Shaping a minibinder against a PepSY domain-containing protein

The target is a PepSY domain-containing protein from Xanthomonadales, and the binder is a 65-residue minibinder. All structures and binding verdicts here are computed, and none has been tested by experiment.

Target sequence: MFKAMTLAALLSAVGPVLATEPQRVAFTSIGKARIGMSERTLVRALGAPLTHVAAEVEEEGCFYASGRDLPQGVGLMMIDGRLARIDVSEGGVPTMSGAEVGTSEAKLKQLYGTRLIQQPHAYTGQEGHYLTVQSDDGRYGIRFETDGAWVTSFYAGTAKSIQYIEGCQ

Starting design: MVILVKAIGKGQFRFVLIQSTKGKFYFRYFDFKTRELSDRVEVKDPSKAEEEFLEYIDAVVEAAQ

Folding the sequences together gives this model.
């Protein structure tokens, strides 16, 4: 009886299920990463060190970090040593309501309804928007950036941090 | 970090007044034609920020023809 037969059965039963579930973004989390965690707590929760993303300019104790256990296109905005905001720049990473990069504005309004507050975007084309939903207590939010038709990026975090229009710059 | 205080579209540009977390104010614009973002220009007198903003807008639009 070879170990190879036992290993094949285990991989087919458990591994694919864990690998196929997308991590979803809530107002305060993605997977095990939670708003307010220190870098040390994040490393412990994620099981791997974070990589600091070099920025051209970093100010006021703000930097981005990434982790190999996070989906592609996810950046962690760290302010004063704690996770403030989760940034998503690529498709395949949905919010709890199912919005993601590539979601239409029409679908976004369907998912969030009257909770979604629209404002003109500062820097994208003339039809770009910020579309923001707040948590019930107003302490957290998700802000979507669009080109007028489609979500191009979004971020979830503290109510203050989602107002920053130029990241850590 | 900066927040958006005010935005004005004029011609091929979107002009913004932004405020840093240190309380300083800056002007910037985005050029829809070139897709280029300008450098920040610090507001000289915050109490006259709107007046300075209008002057900044006029100067940029004039320079672009």
């Amino acid at each position: 009886m070879f170990k190879a037969m036992t290993l094949a059965a285990l991989l087919s039963a458990v591994g694919p299920v864990l690998a196929t579930e997308p991590q979803r973004v809530a107002f305060t989390s993605i997977g095990k990463a939670r708003i307010g965690m220190s870098e040390r707590t994040l490393v412990r929760a994620l099981g791997a060190p974070l990589t600091h993303v070099a920025a051209e300019v970093e100010e006021e104790g703000c930097f981005y970090a990434s982790g190999r256990d996070l989906p592609q296109g996810v950046g962690l905005m760290m302010i004063d040593g704690r996770l403030a905001r989760i940034d998503v720049s690529e498709g395949g990473v949905p919010t709890m309501s199912g919005a993601e990069v590539g979601t239409s504005e029409a679908k976004l309004k369907q998912l969030y309804g009257t909770r979604l507050i629209q404002q003109p975007h500062a820097y994208t084309g003339q039809e770009g928007h910020y579309l923001t939903v707040q948590s019930d207590d107003g302490r957290y939010g998700i802000r979507f950036e669009t080109d007028g038709a489609w979500v191009t990026s979004f971020y979830a975090g503290t109510a203050k941090s989602i107002q920053y229009i130029e990241g850590c710059q | 970090m900066v927040i958006l205080v005010k935005a004005i579209g004029k011609g091929q540009f979107r002009f913004v007044l932004i405020q840093s977390t240190k309380g300083k104010f800056y002007f910037r614009y985005f050029d829809f034609k070139t897709r280029e973002l300008s450098d920040r220009v610090e507001v000289k007198d915050p109490s006259k920020a709107e007046e300075e903003f209008l002057e900044y807008i006029d100067a940029v639009v004039e320079a672009a023809q």

The starting design sits mainly against target loops. Binder M1 nestles among target E60, C62, I79, Y164 and C168, while V2 forms a backbone hydrogen bond with target I165. Binder V16, F30 and L37 gather around target Y123, and F32 rests on target G125 and Q126. Binder R28 and R40 form salt bridges with target E166.

Every change is to the binder. Each variant is built from and compared with the baseline, the best design so far.

Do I3N and R40Y together weaken or strengthen binding to the target?

Prediction: They weaken it greatly. In the baseline, I3 on the first strand lies against target Q163 and Y164, and loop residue R40 pairs with target E166. The variant cannot be placed with confidence, so its contacts are unknown. Losing a hydrophobic side chain and a positive charge could each contribute.

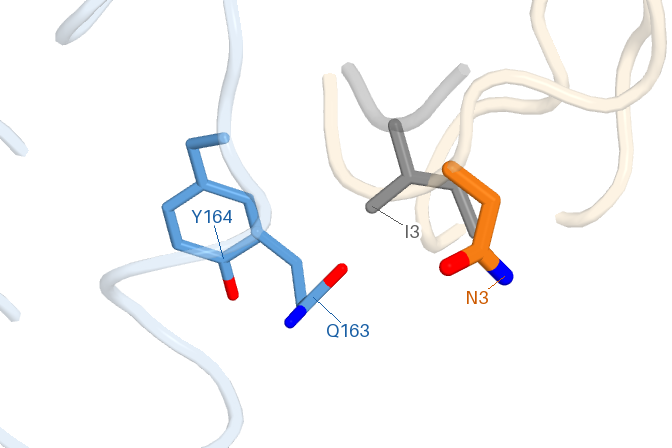
I3N by target Q163 and Y164, with the variant laid onto the earlier pose; close-ups show old side chains in gray, new ones in orange and target residues in blue. The close-ups each come from a single predicted structure, whose polar contacts are dashed; the text counts only contacts that most of the models share.

Is G9D bad news for binding?

Prediction: No, it's good news. Neither glycine nor aspartate at this first-strand position touches the target steadily, although binder R14 now settles against target A122. The benefit may be indirect, perhaps because aspartate restricts a flexible backbone. G9D joins the baseline.

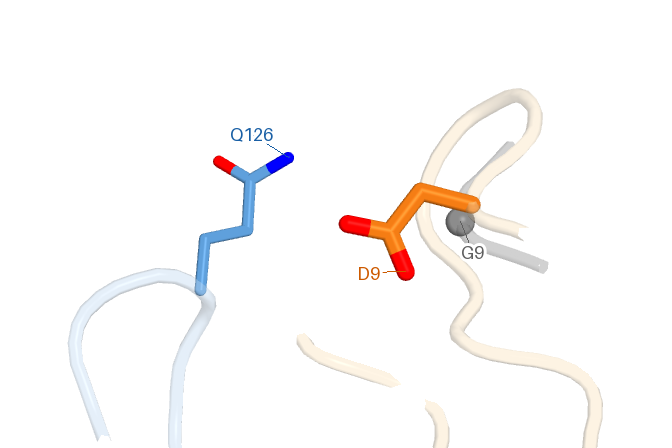
G9D with target Q126.

Is the R40Q variant expected to keep, gain or lose binding?

Prediction: Likely to lose binding. The salt bridge to target E166 disappears, and neutral glutamine finds no lasting partner. New contacts from binder V2 to target I165 and from R14 to the target Q126 backbone do not make up for it. The positive charge appears to matter here.

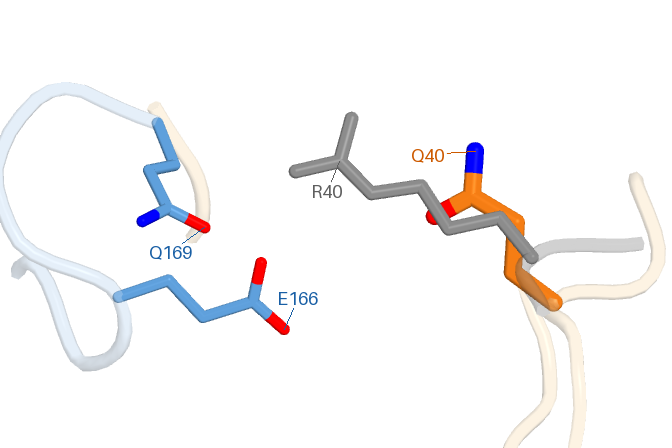
R40Q with target E166 and Q169.

Do F32L and R40N weaken or strengthen binding?

Prediction: They weaken it sharply. The changes remove the loop ring resting on target G125 and Q126 and the charge facing target E166, and no reliable pose emerges. R40Q already suggests that losing this charge is costly, but the share due to leucine is unknown.

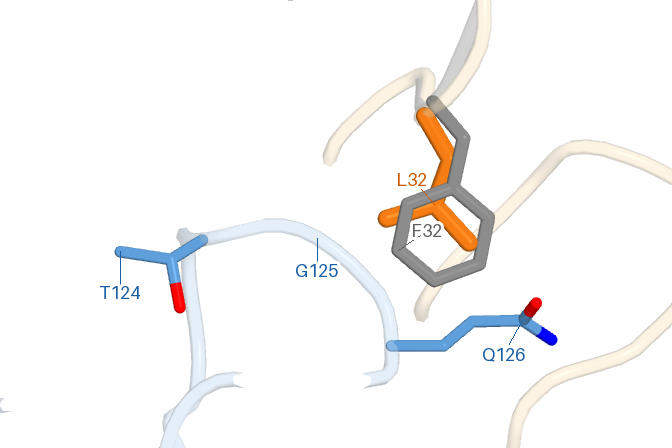
F32L by target T124, G125 and Q126, with the variant laid onto the earlier pose.

Are Q12N and L37V bad news for binding?

Prediction: No, they're good news. Loop position 12 has no steady target contact before or after. On the fourth strand, valine supplies a smaller hydrophobic surface against target Y123, where leucine sat. Binder R14 gains a hydrogen bond to the target Q126 backbone. Neither change can be credited alone, and both enter the baseline.

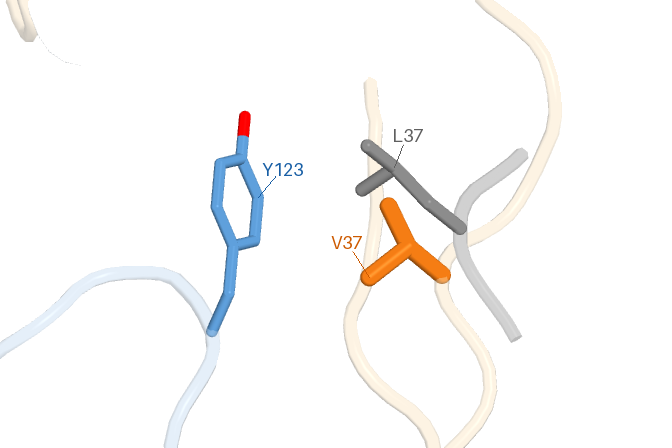
L37V with target Y123.

Should the F32K variant keep, gain or lose binding?

Prediction: Likely to lose a great deal. Phenylalanine covers target G125 and Q126, whereas lysine reaches only G125. Binder R14 also loses its hydrogen bond to target Q126, though L4 picks up target A122. A flat ring probably fits this loop better than a flexible, charged chain.

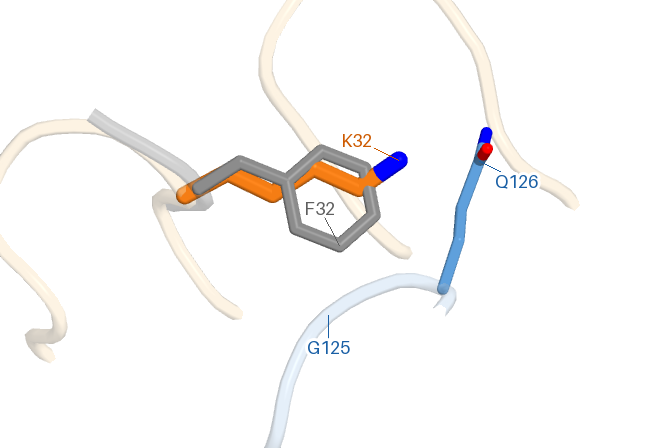
F32K with target G125 and Q126.

Does F32K combined with V43A weaken or strengthen binding?

Prediction: It weakens it. Lysine now only grazes target G125, again giving up the ring's contact with target Q126. Loop position 43 has no steady target contact as valine or alanine. The loss is milder than with F32K alone, which the contacts do not explain.

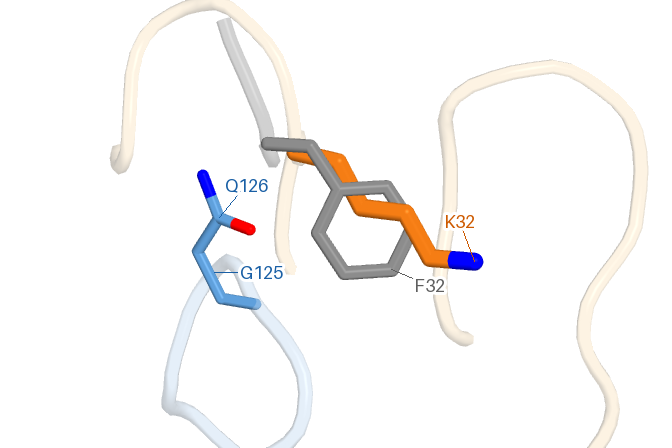
F32K with target G125 and Q126.

Are M1V and V2I bad news for binding?

Prediction: Yes, very bad news. Valine at the binder's tip hydrogen-bonds through its backbone to target E60 and Q169, but lacks methionine's packing against target E60 and I79. Isoleucine keeps the backbone bond to target I165 and adds packing there. Shortening the first side chain is a plausible cause, although the changes are not separated.

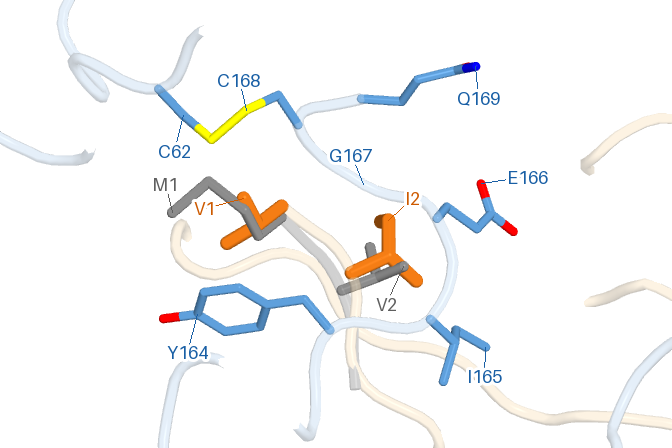
M1V and V2I with target C62, Y164, I165, E166, C168 and Q169.

Is the F32M variant expected to keep, gain or lose binding?

Prediction: Likely to lose much of it. Methionine touches target Q126 but leaves G125 uncovered, and binder R14 loses its hydrogen bond to the target Q126 backbone. Since methionine is uncharged and hydrophobic, the result suggests that the ring's shape matters beyond its oiliness.

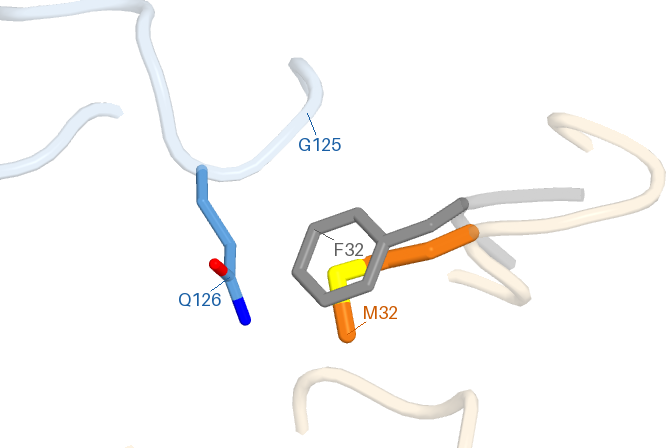
F32M with target G125 and Q126.

Does F27L weaken or strengthen binding?

Prediction: Neither; it's about steady. This third-strand position makes no lasting target contact with either residue, and the swap keeps it hydrophobic. The baseline retains F27.

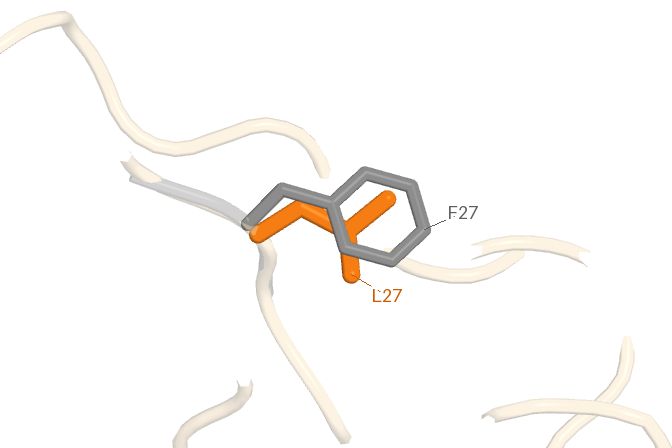
F27L, with no target residue close enough to be drawn.

Are V2I and K22S bad news for binding?

Prediction: Yes, they're bad news. Isoleucine again preserves the backbone bond to target I165 and adds packing. In the baseline, loop residue K22 lies against target E60, a contact that short, neutral serine loses. A positive side chain may suit this acidic spot, though V2I could share the blame.

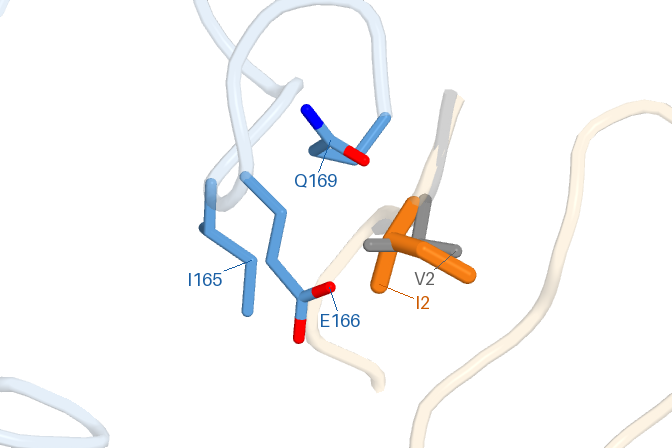
V2I with target I165, E166 and Q169.

Should the variant with K22Q and F30W keep, gain or lose binding?

Prediction: Likely to lose heavily. Glutamine also gives up the contact with target E60. On the third strand, tryptophan keeps phenylalanine's packing on target Y123 and T124 and adds a hydrogen bond to the T124 backbone. The lost lysine or the bulkier ring could be responsible; an added hydrogen bond does not guarantee a better design.

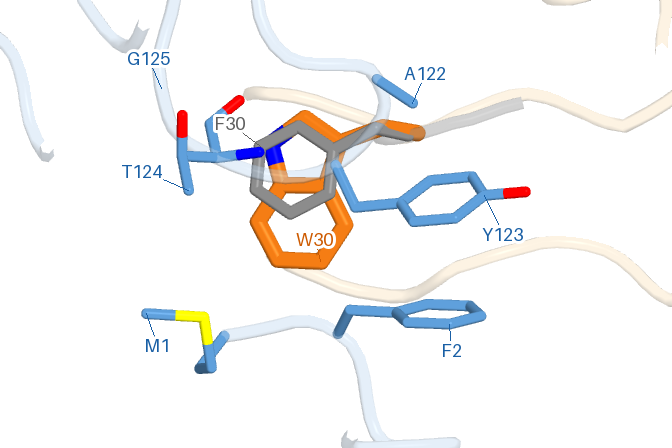
F30W with target A122, Y123, T124 and G125.

Do F32H and V37L weaken or strengthen binding?

Prediction: They strengthen it. The ring at position 32 shifts from target G125 and Q126 to Q126 and E127, while the restored leucine stays against target Y123. Binder R14 trades its hydrogen bond to target Q126 for one to the A122 backbone and leans on Y123. Binder L4 gains contact with target A122 as V16 loses it. Histidine, flat but polar, may suit this polar loop, though its effect is not isolated. Both changes enter the baseline.

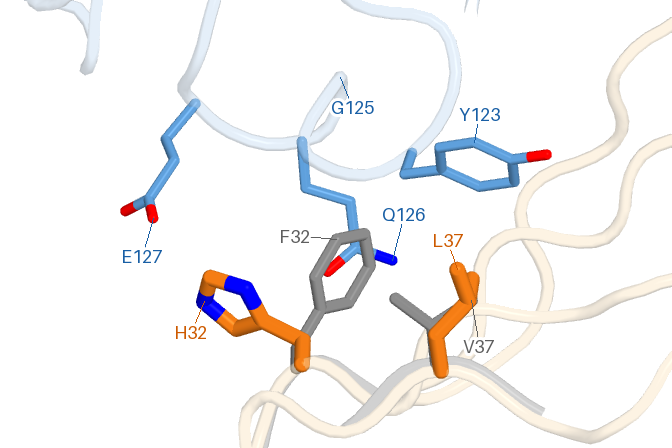
F32H and V37L with target Y123, G125, Q126 and E127.

Is R35F bad news for binding?

Prediction: Yes, very bad news. In the current baseline, R35 on the fourth strand forms a salt bridge with target E127. Phenylalanine cannot pair with that charge and makes no steady contact. Binder R14 also lets go of target A122 and Y123, so the salt bridge may help seat the surrounding region.

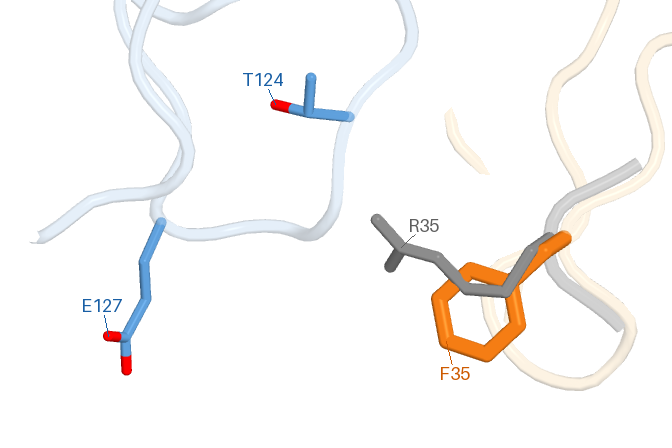
R35F with target T124 and E127.

Is the variant with N12Q and L37E expected to keep, gain or lose binding?

Prediction: Likely to lose a great deal. Position 12 gives up a faint contact with target Q126, and glutamate abandons leucine's place against target Y123. Binder M1 loses target I79 and R14 loses target A122, while M1 and T21 gain target E59. Because leucine and valine both sit against the tyrosine, putting a charge there is the likelier cause.

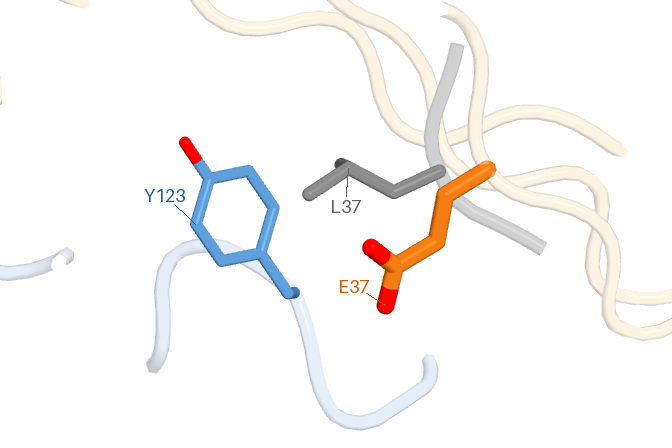
L37E with target Y123.

Do D9G and A59E weaken or strengthen binding?

Prediction: They weaken it greatly. Glycine removes aspartate's light touch on target Q126, and binder position 59, in the helix, has no steady target contact either way. Binder H32 and R35 both lose target E127. This agrees with the earlier benefit of G9D, although A59E may contribute.

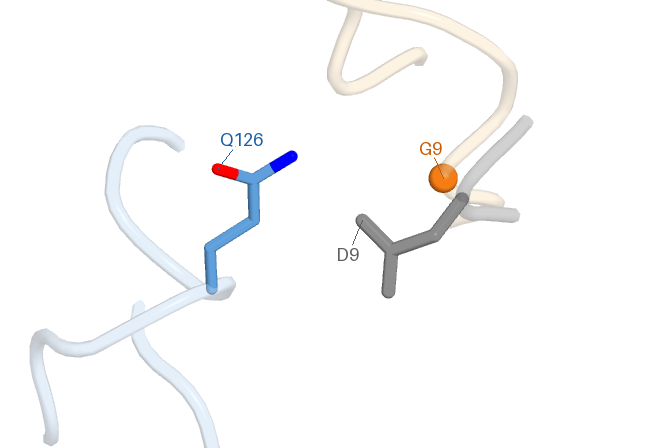
D9G with target Q126.

Are I18L and R28S bad news for binding?

Prediction: Yes, very bad news. On the second strand, I18 only brushes target Y123, I165 and E166, and leucine still brushes Y123 and I165. Serine on the third strand loses the salt bridge to target E166, and binder R14 releases target A122 and Y123. The missing charge is the more obvious suspect, though it is not tested alone.

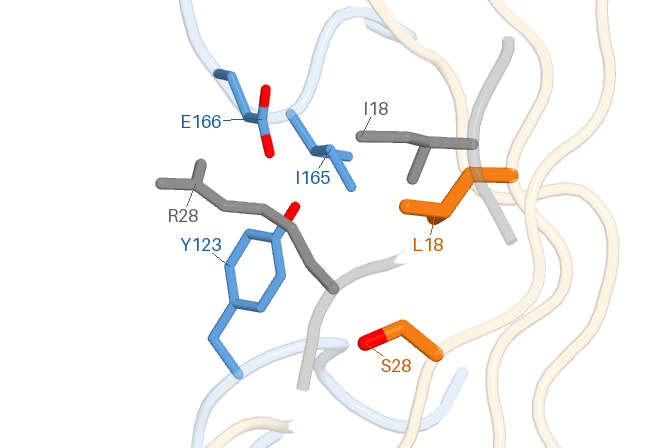
I18L and R28S with target Y123, I165 and E166.

Should the F13T variant keep, gain or lose binding?

Prediction: Likely to lose binding. F13 on the second strand hydrogen-bonds through its backbone to target Q126, which threonine hardly reaches. Neighboring R14 loses its packing on target A122. Since the lost bond comes from the backbone, phenylalanine probably helps by holding the strand in position.

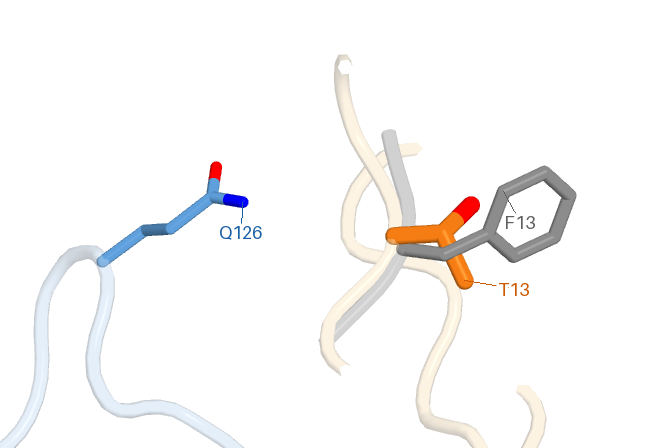
F13T with target Q126.

Do V2R and H32R weaken or strengthen binding?

Prediction: They weaken it sharply. R2 keeps the backbone bond to target I165 and, like binder R40, gains a hydrogen bond to target Q169, but loses valine's packing on target I165 and E166. R32 only skims target E127, where histidine rests on both Q126 and E127. Either loss could matter, and nearby acidic residues are apparently not enough to make arginine fit.

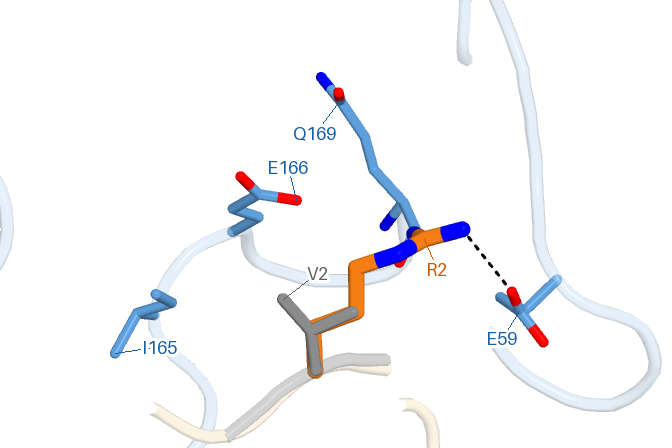
V2R with target E59, I165, E166 and Q169.

The best design overall is the baseline reached with F32H and V37L. It differs from the start by G9D, Q12N and F32H, with position 37 back at leucine. Its modelled interface is confident, and it is predicted to bind far better than the starting design.

Final design: MVILVKAIDKGNFRFVLIQSTKGKFYFRYFDHKTRELSDRVEVKDPSKAEEEFLEYIDAVVEAAQ

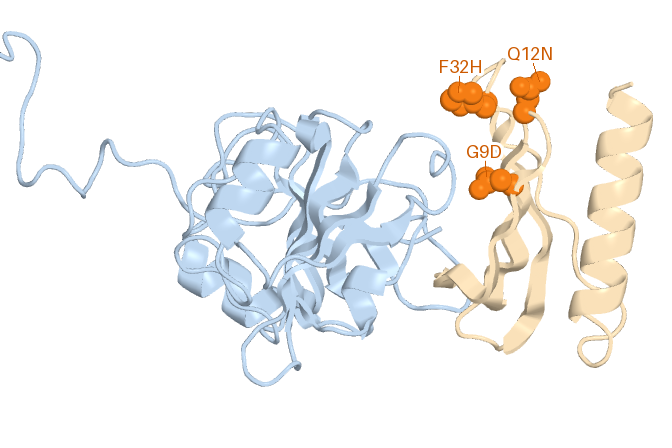
The final complex, with the target in pale blue, the binder in pale orange and side chains that differ from the start as orange spheres.

The predictions favor a binder whose opening residues fit closely against the target's tail: a long methionine at position 1 reaching target I79, then small or medium hydrophobic residues at 2 to 4 along target Q163 to E166. Around target Y123, they favor the hydrophobic group of V16, F30 and L37, with valine also tolerated at 37. Position 32 does best with a flat ring beside target Q126, histidine in the best design. Nearby, D9 and F13 seem to help indirectly, while R14 hydrogen-bonds to the backbone of target H121 and A122.

The predictions also favor well-placed positive charges: R28 and R40 facing target E166, R35 facing target E127, and K22 beside target E59 and E60. They argue against neutralizing these, or putting lysine or methionine at 32. More tentatively, since the evidence comes from paired changes, they disfavor a shorter residue at 1, asparagine at 3, tryptophan at 30, glutamate at 37, and arginine at 2 or 32.